Questions and Answers on a Helical Binder for the Rho-Binding Antiterminator

One glutamate, on a helix of the target, sits at the centre of this site, where it meets both helices of the starting binder. The target is the Rho-binding antiterminator from Ignavibacteriota, whose family is named for binding Rho, the bacterial transcription-termination factor. The binder is a 70-residue minibinder.

Target sequence: MQNYSPINCSFYDQLENAIVIKEKVLFEYLNENQSMEKYEGILLDIYSRDKAEFVKLADGCSVRLDFIHKLNDIENIGSCKI
Starting binder sequence: QQQQNFSRREIRRIILQALKRKAKKLIRRRKKRLNLQNNHGNSFAKQLKRVLRLVKKILKKLRRKFFQQQ

This is the structural model for those sequences.
């Protein structure tokens, strides 16, 4: 079961900052197959759907915010599982 | 070399227009976020402060970009 858990505000602020200033980022996330993916590029937008939040990547992919592992050197602690 | 003959008033208007659009979007997104969390009224004031901090960063970046166009 993969209920969405909102990420912490500090990490959310980092995502919004990267989107707004169109800064190229190194982005790590778990894909739908639970495999770690790396993306290098800009982040386009954040949107809400089905009580969850997503970031749109420039390659056309959308990633649920709680599946994000890392933005540059900043870890997403709120979505990390022990 | 000043190939673009923008007045300071025009540059300020462009910056303010861009900031207004970005701020509206940021505020709208924070409102949606609070609805996801079924949140309290004080939480919006906190989110507004965070948006203002972001807007200040954007302003610094836009002013640097427009004034360093040489």
């Amino acid at each position: 079961m993969q209920n969405y858990s909102p990420i912490n505000c500090s990490f959310y602020d980092q995502l919004e900052n990267a989107i707004v200033i169109k800064e190229k980022v190194l982005f790590e996330y778990l894909n739908e197959n639970q495999s770690m993916e790396k993306y290098e590029g800009i982040l386009l937008d954040i949107y809400s759907r089905d009580k969850a939040e997503f970031v749109k990547l420039a390659d056309g992919c959308s990633v649920r915010l709680d599946f994000i592992h890392k933005l540059n050197d900043i870890e997403n602690i709120g979505s990390c599982k022990i | 070399q000043q190939q673009q003959n923008f007045s300071r008033r025009e540059i300020r208007r462009i910056i303010l227009q861009a900031l207004k659009r970005k701020a509206k979007k940021l505020i709208r997104r924070r409102k949606k976020r609070l609805n996801l969390q079924n949140n309290h009224g004080n939480s919006f004031a906190k989110q507004l402060k965070r948006v203002l901090r972001l807007v200040k960063k954007i302003l610094k970046k836009l002013r640097r970009k427009f004034f360093q166009q040489q």

That glutamate is E16. In the starting model, binder R29 and R30 form salt bridges with it, while binder L26 and L54 pack against it. The acidic patch continues through target D13, D45 and E53, which pair with binder arginines and a lysine. Around it lie Y12, the loop residues P6 and I7, and a less polar stretch at V20 and I21. Binder helix 1 covers the acids and the loop; helix 2 runs from D13 towards I21.

Every structure here is computed, and every effect comes from comparing how a structure prediction model rates the interfaces; nothing is measured. Each mutant is compared with the reference, the best design so far. A mutant predicted to be better becomes the new reference; otherwise all its substitutions are dropped.

The first mutant is R30Y + L36R, both on helix 1. In the reference, R30 packs on target Y12 and forms salt bridges with D13 and E16, while L36 packs on target K51 and E53. With respect to the target, does this variant bind more tightly than the reference?

Result: No; binding is predicted to be weaker. The model gives no dependable arrangement for the mutant, so its new contacts cannot be read. A likely factor is charge: tyrosine is neutral and cannot replace R30's salt bridges. The share of L36R is not separable.

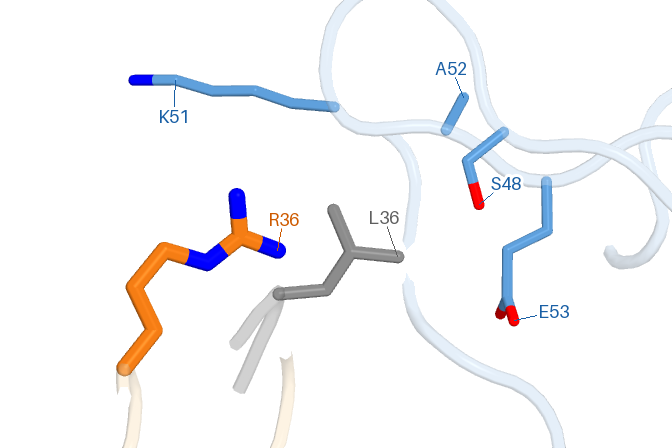
Close-up of L36R laid onto the earlier design's pose, with the old side chain gray, the new one orange and target residues S48, K51, A52 and E53 blue. Here and below, any dashes link polar atoms that lie close in one sampled model; the text goes by what most predictions agree on, which may be fewer bonds.

Now take L26Y + Q47H. L26, on helix 1, packs on target E16; Q47, on helix 2, makes only marginal contact with target C9. How is the thermodynamic favourability of binding affected?

Result: It is predicted to go down. Again no trustworthy pose emerges. Tyrosine is bulkier than leucine and may fit poorly beside E16, but this mutant cannot separate that from the effect of Q47H.

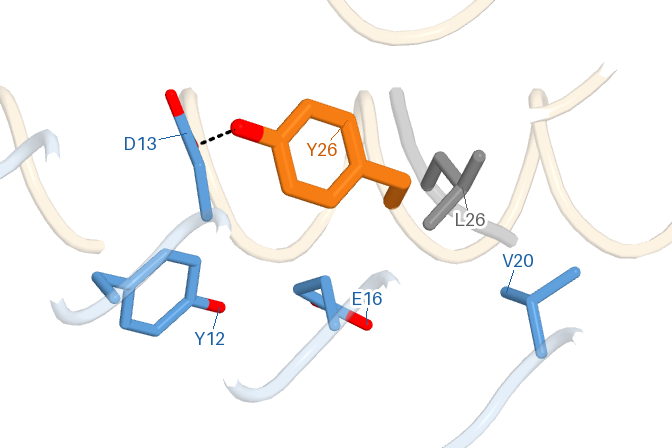
Close-up of L26Y, with target residues Y12, D13, E16 and V20.

The next mutant is R30T + L36E + I58N. R30 holds its place against target Y12, D13 and E16, L36 lies on K51 and E53, and I58, on helix 2, packs on V20. Can the set be regarded as beneficial for engagement of the target?

Result: No, it is predicted to be detrimental. The mutant's contacts are not reliably modelled. All three changes plausibly cost something: threonine lacks arginine's charge, glutamate brings a negative charge near E53, and asparagine puts a polar group against V20. Which matters most is unknown.

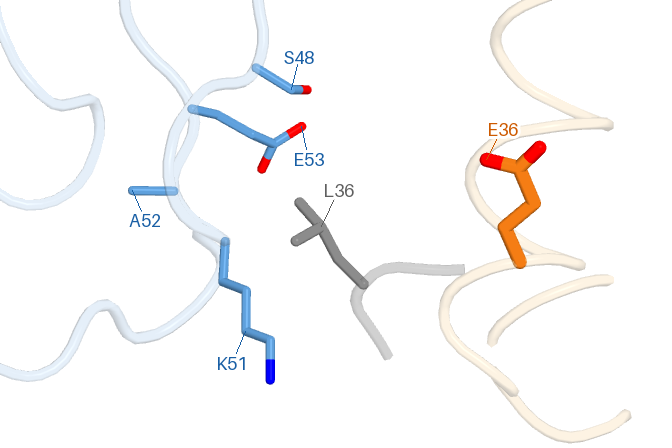
Close-up of L36E laid onto the earlier design's pose, with target residues S48, K51, A52 and E53.

Consider Q37M + L59Y. Q37, near the end of helix 1, packs on target P6. L59, on helix 2, has no steady contact with the target. What would you expect if these substitutions were applied to the binder and then tested against the target?

Result: Expect stronger binding, by a plain margin in the prediction. M37 keeps P6 and adds target C80, while Y59 still touches nothing steadily. Elsewhere, binder K22 now packs on V20 and I58 on I21. Methionine's non-polar side chain probably suits P6 and C80 better than a polar amide, though the pair is not split. Both substitutions are carried forward in the new reference.

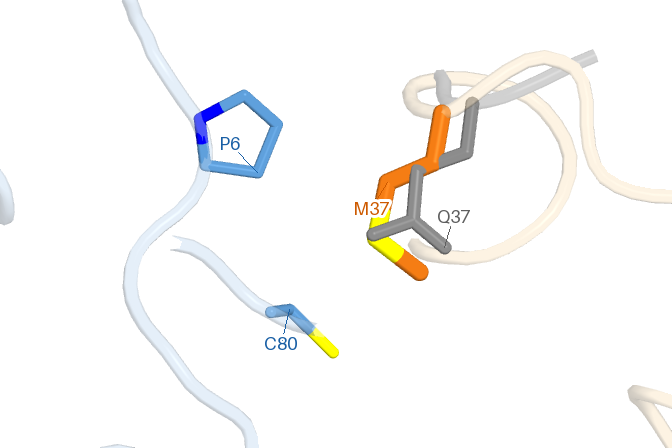
Close-up of Q37M, with target residues P6 and C80.

Next comes R33K + K65A. R33, on helix 1, hydrogen-bonds to the backbone of target I7, packs on Y12 and E53, and forms a salt bridge with E53. K65, on helix 2, only grazes target I21 and E23. Would this variant hurt the binder's grip on the target?

Result: Yes, it is predicted to weaken binding by a large margin. No confident arrangement is available. Lysine keeps the positive charge, so if position 33 is responsible, charge alone is not enough there; arginine's larger hydrogen-bonding group may matter. K65A remains a possible contributor.

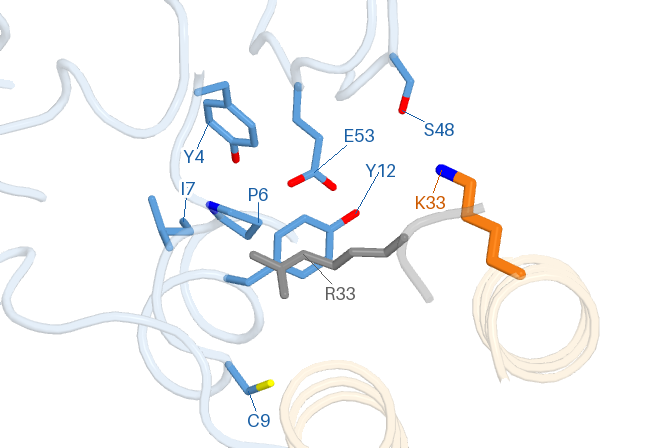
Close-up of R33K laid onto the earlier design's pose, with target residues Y4, P6, I7, C9, Y12, S48 and E53.

R50F + L54F places two phenylalanines on helix 2. R50 packs on target C9 and forms a salt bridge with D13; L54 packs on N17. Had the design carried both, would the binder have held onto the target more firmly?

Result: No, far less firmly, by prediction. The new contacts cannot be read. Phenylalanine has no charge to offer D13, which probably accounts for part of the loss; the larger ring at position 54 may add to it.

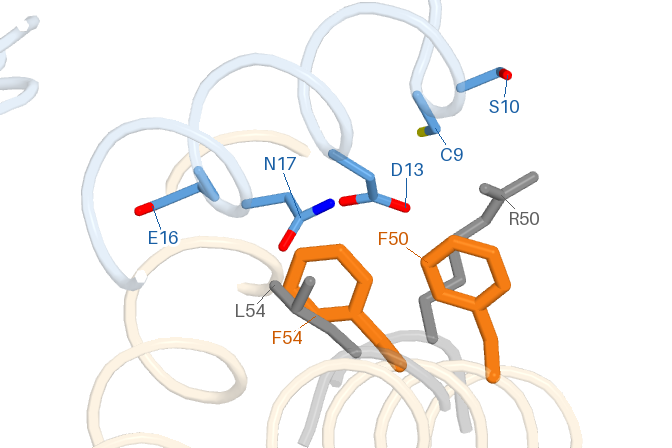
Close-up of L54F and R50F, with target residues C9, S10, D13, E16 and N17.

The following mutant is R29H + R33K + M37I, all on helix 1. R29 forms salt bridges with target E16 and D45, hydrogen-bonds to the backbone of I46 and packs on I46. R33 engages I7, Y12 and E53, and M37 packs on P6 and C80. With respect to the target, does this variant bind more tightly than the reference?

Result: No; binding is predicted to be much weaker. The pose is not dependable. Histidine is smaller than arginine and often uncharged, so it is a poor substitute between two acids. R33K also appears in an earlier losing mutant, but never alone, so blame stays shared.

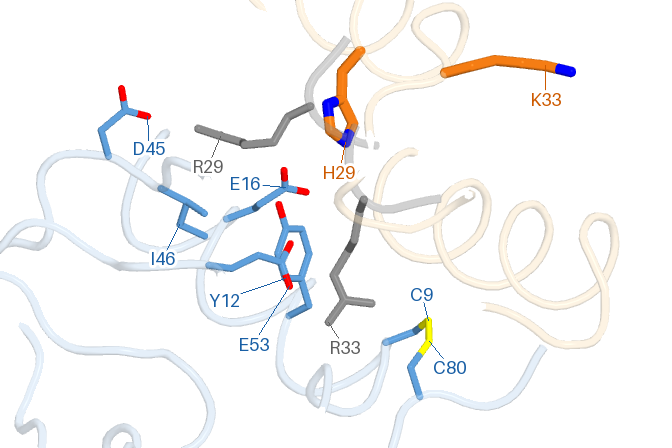
Close-up of R33K and R29H laid onto the earlier design's pose, with target residues C9, Y12, E16, D45, I46, E53 and C80.

K46E + K61Q changes two helix 2 lysines. K46 has no steady contact with the target; K61 packs on target I21 and forms a salt bridge with E23. How is the thermodynamic favourability of binding affected?

Result: It is predicted to go up, by a large margin. Q61 still packs on I21 but trades the salt bridge for a hydrogen bond to target N17, a natural partner for a polar amide. E46 remains without steady contact, so the contacts do not explain its share. The new reference carries K46E + K61Q on top of Q37M + L59Y.

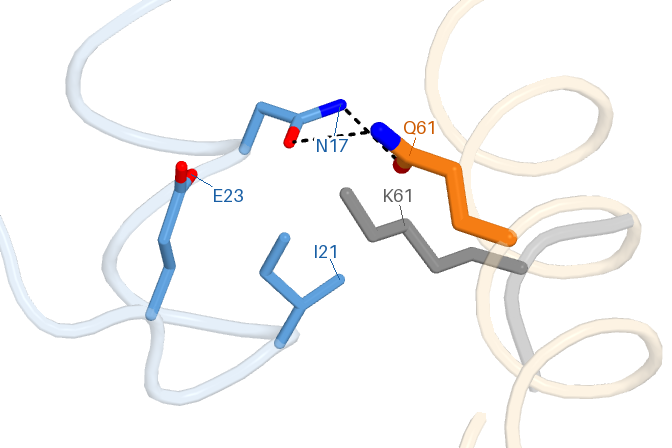
Close-up of K61Q, with target residues N17, I21 and E23.

Now R29L + R30N + Q61M. R29 bridges target E16 and D45, hydrogen-bonds to Y12 and to the backbone of I46, and packs on I46. R30 packs on Y12 and pairs with D13 and E16. Q61 bonds to N17 and packs on I21. Can the set be regarded as beneficial for engagement of the target?

Result: No, it is predicted to be strongly detrimental. No reliable contacts can be listed for the mutant. Two positive charges disappear from beside an acidic patch, which is the likeliest reason, although Q61M also removes an amide.

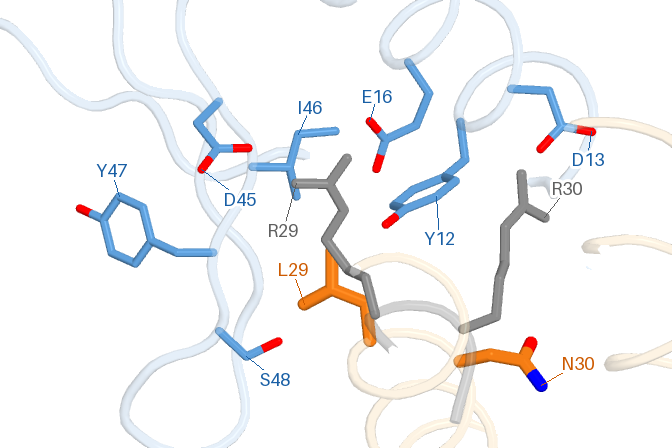
Close-up of R29L and R30N, with target residues Y12, D13, E16, D45, I46, Y47 and S48.

R9A + R63M + F66K touches helix 1 once and helix 2 twice. None of the three old residues has steady contact with the target. What would you expect if these substitutions were applied to the binder and then tested against the target?

Result: Expect roughly unchanged binding, according to the prediction. The new residues make no steady contact either, which fits the small effect. The reference stays as it is.

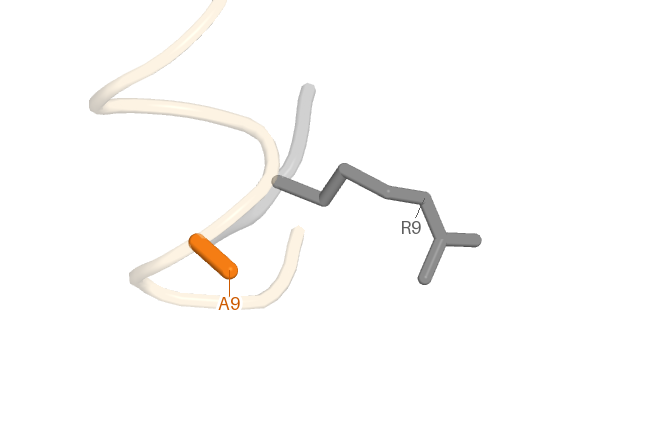
Close-up of R9A, with no target residue close enough to be drawn.

L26M + V55L exchanges non-polar residues. L26 packs on target E16; V55, on helix 2, has no steady contact. Would this variant hurt the binder's grip on the target?

Result: No, binding is predicted to hold steady. M26 still packs on E16, and L55 stays out of contact. Binder L54 gains packing on D13, while R29 loses its hydrogen bond to Y12. Similar size and polarity probably explain the tolerance. Neither substitution is adopted here.

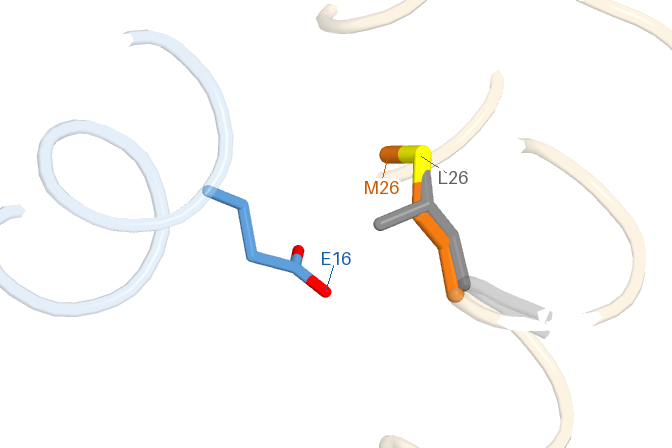
Close-up of L26M, with target residue E16.

R30M + R33Y + Q47L removes two arginines from helix 1 and a glutamine from helix 2. R30 serves Y12, D13 and E16; R33 serves I7, Y12 and E53; Q47 has only a faint touch on C9. Had the design carried all three, would the binder have held onto the target more firmly?

Result: No, far less firmly, by prediction. The binder takes up a different pose, and none of the three new residues keeps steady contact with the target. Losing two positive charges that face acids is a plausible cause.

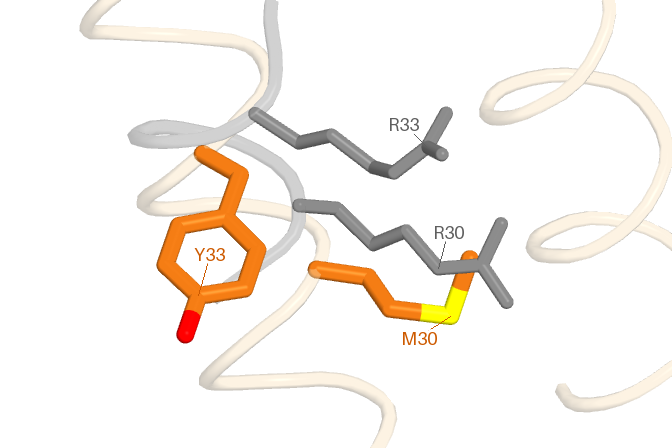
Close-up of R33Y and R30M, with the old binder laid onto the new pose and no target residue close enough to be drawn.

R30Y returns, now in R30Y + L62I. R30 has its usual packing on target Y12 and salt bridges with D13 and E16; L62, on helix 2, packs on I21. With respect to the target, does this variant bind more tightly than the reference?

Result: No; binding is predicted to be weaker. Here the contacts are visible: Y30 packs on Y12, D13 and E16 and hydrogen-bonds to D13, but I62 hardly reaches I21. Binder R50 gains packing on D13, and R29 loses its hydrogen bond to Y12. Tyrosine fills the place without supplying the charge, a likely reason for the loss, though L62I may contribute.

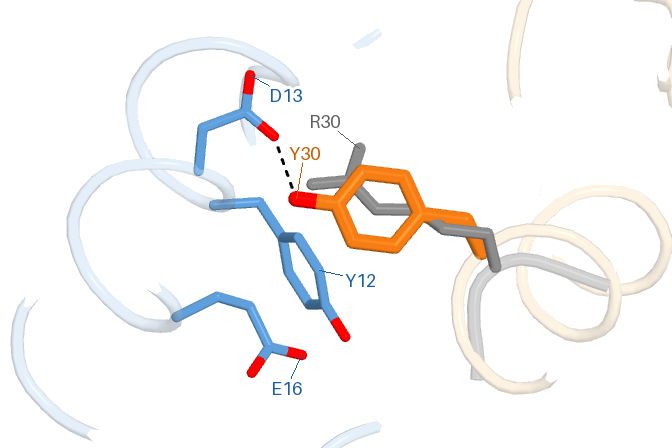
Close-up of R30Y, with target residues Y12, D13 and E16.

N5H + F6K + N38G alters loop residues, two near the start of the chain and one between the helices. None has steady contact with the target. How is the thermodynamic favourability of binding affected?

Result: It is predicted to be essentially unaffected. The replacements also stay clear of the target, consistent with their small effect, and the reference is kept.

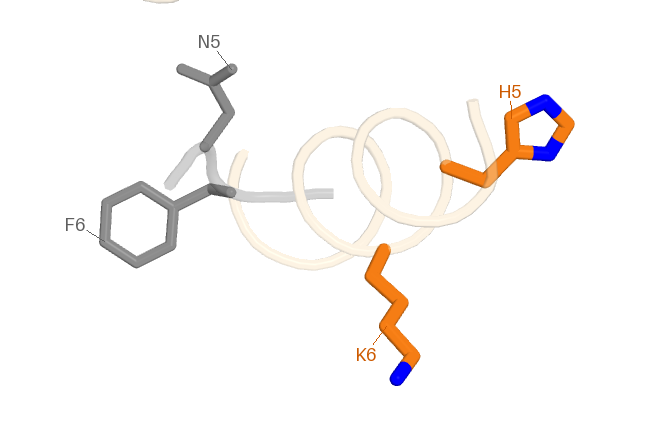
Close-up of N5H and F6K, with the old binder laid onto the new pose and no target residue close enough to be drawn.

R30Y + Q61I pairs the same tyrosine with a different partner. R30 packs on Y12 and bridges D13 and E16; Q61 hydrogen-bonds to N17 and packs on I21. Can the pair be regarded as beneficial for engagement of the target?

Result: No, it is predicted to be detrimental. Y30 packs on Y12 and E16 and hydrogen-bonds to D13; I61 packs on V20 and I21 but cannot bond to N17 through its side chain. Binder K57 takes up a hydrogen bond to N17, M37 reaches C9 and R50 packs on D13, while L26 loses E16, I58 loses N17 and R29 loses its bond to Y12. The missing charge at position 30 again offers a consistent explanation.

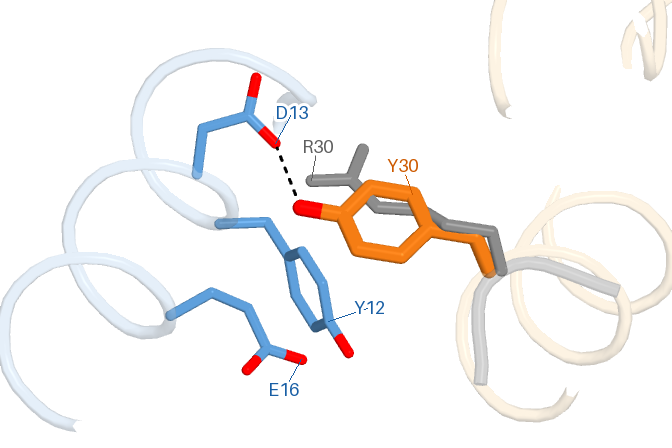
Close-up of R30Y, with target residues Y12, D13 and E16.

L26M + I58L + F67M exchanges non-polar residues on both helices. L26 packs on target E16, I58 packs on N17, V20 and I21, and F67 has no steady contact. What would you expect if these substitutions were applied to the binder and then tested against the target?

Result: Expect stronger binding, by a plain margin in the prediction. M26 keeps E16, L58 keeps N17 and V20 but not I21, and M67 remains out of contact. R29 loses its hydrogen bond to Y12. These contacts do not explain the gain. All three substitutions join the reference.

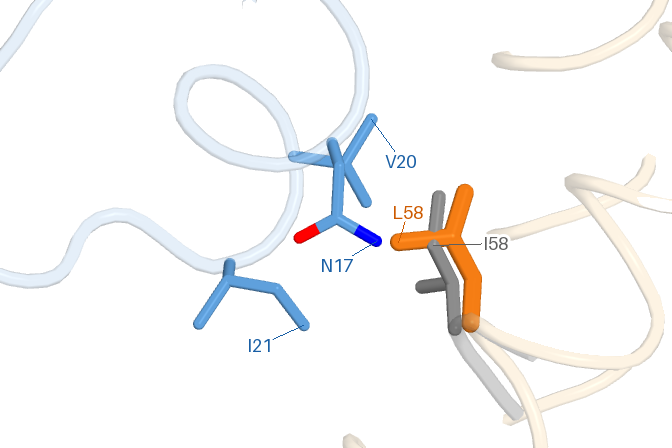
Close-up of I58L, with target residues N17, V20 and I21.

L62W + K65D lies near the end of helix 2. L62 packs on target I21; K65 hydrogen-bonds to the backbone of I21 and packs on E23. Would this variant hurt the binder's grip on the target?

Result: Yes, it is predicted to weaken binding by a large margin. W62 packs on V20 instead of I21, and D65 has no steady contact. L58 and Q61 both lose N17, and binder K22 no longer sits close to the like-charged target K22. An acid near E23 is probably unfavourable, but the tryptophan may be equally to blame.

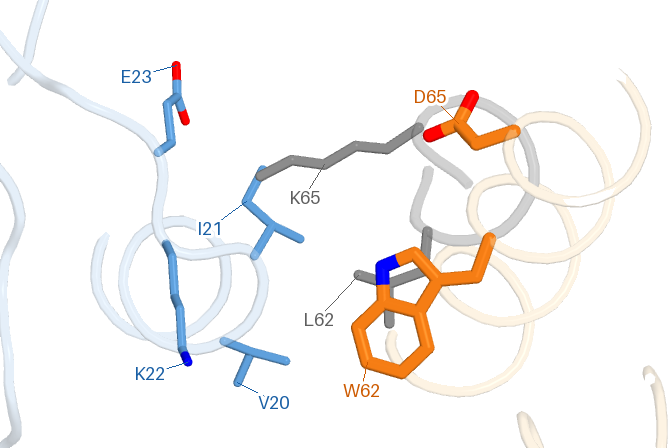
Close-up of L62W and K65D, with target residues V20, I21, K22 and E23.

Consider R33E + L58T. R33 hydrogen-bonds to the backbone of target I7, packs on Y12 and E53, and bridges E53; L58 packs on N17 and V20. Had the design carried both, would the binder have held onto the target more firmly?

Result: No, far less firmly, by prediction. The pose is not dependable. Glutamate would set a negative charge near E53, a likely source of repulsion, while threonine offers less non-polar surface than leucine.

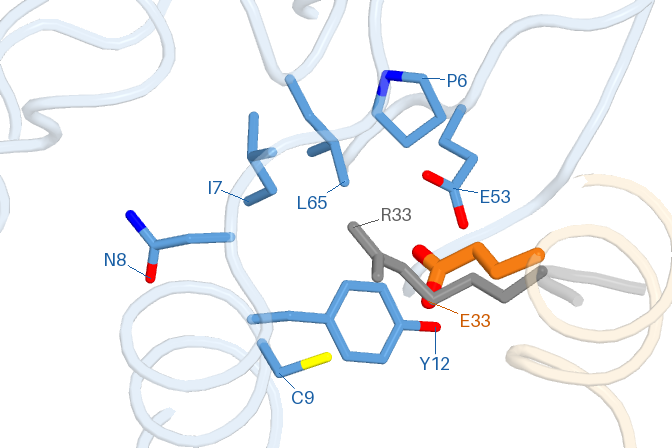
Close-up of R33E laid onto the earlier design's pose, with target residues P6, I7, N8, C9, Y12, E53 and L65.

The best design overall is therefore the reference carrying L26M + Q37M + K46E + I58L + L59Y + K61Q + F67M, predicted to bind far better than the start.

Final binder sequence: QQQQNFSRREIRRIILQALKRKAKKMIRRRKKRLNLMNNHGNSFAEQLKRVLRLVKKLYKQLRRKFMQQQ

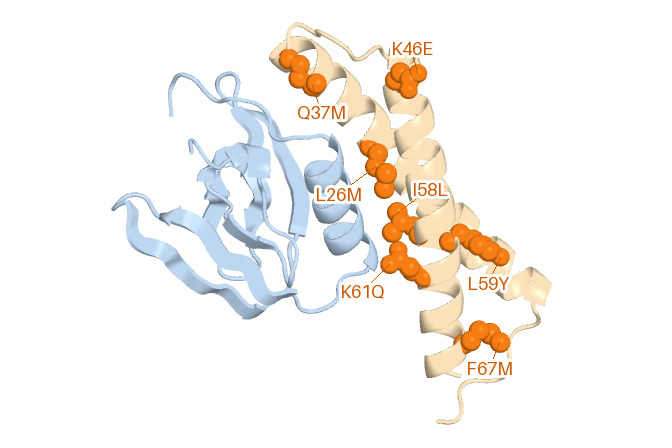
The whole final complex, target pale blue and binder pale orange, with the side chains that differ from the start as orange spheres.

What does this target want from a binder? The predictions favor positive charge against its acids. Arginine at binder position 30, facing D13 and E16, has the strongest support: every mutant that replaces it is predicted to be worse, including three with tyrosine and different partners. Arginines at 29, facing E16 and D45, and at 33, facing E53 and the I7 backbone, are also favored, and lysine does not appear to be an adequate stand-in at 33. R50 probably serves D13 similarly. None of these is tested alone.

Non-polar side chains suit other places. Methionine at 37 meets P6, leucine at 58 meets N17 and V20, and leucine at 62 meets I21. Position 26 accepts leucine or methionine beside E16, while tyrosine there appears only in a losing pair. Leucine at 36 seems preferable to a charged residue. At 61, glutamine can both bond to N17 and pack on I21; at 65, lysine suits the I21 backbone and E23. Partners cloud each of these lessons.

The predictions advise against neutral or acidic replacements for the arginines facing the acids, polar residues at 58, and an acid near E23. Positions without target contact, such as 5, 6, 9, 38, 63 and 66, tolerate the changes tried. K46E, L59Y and F67M also lack contacts, yet sit in improved mutants, and their contribution remains unexplained.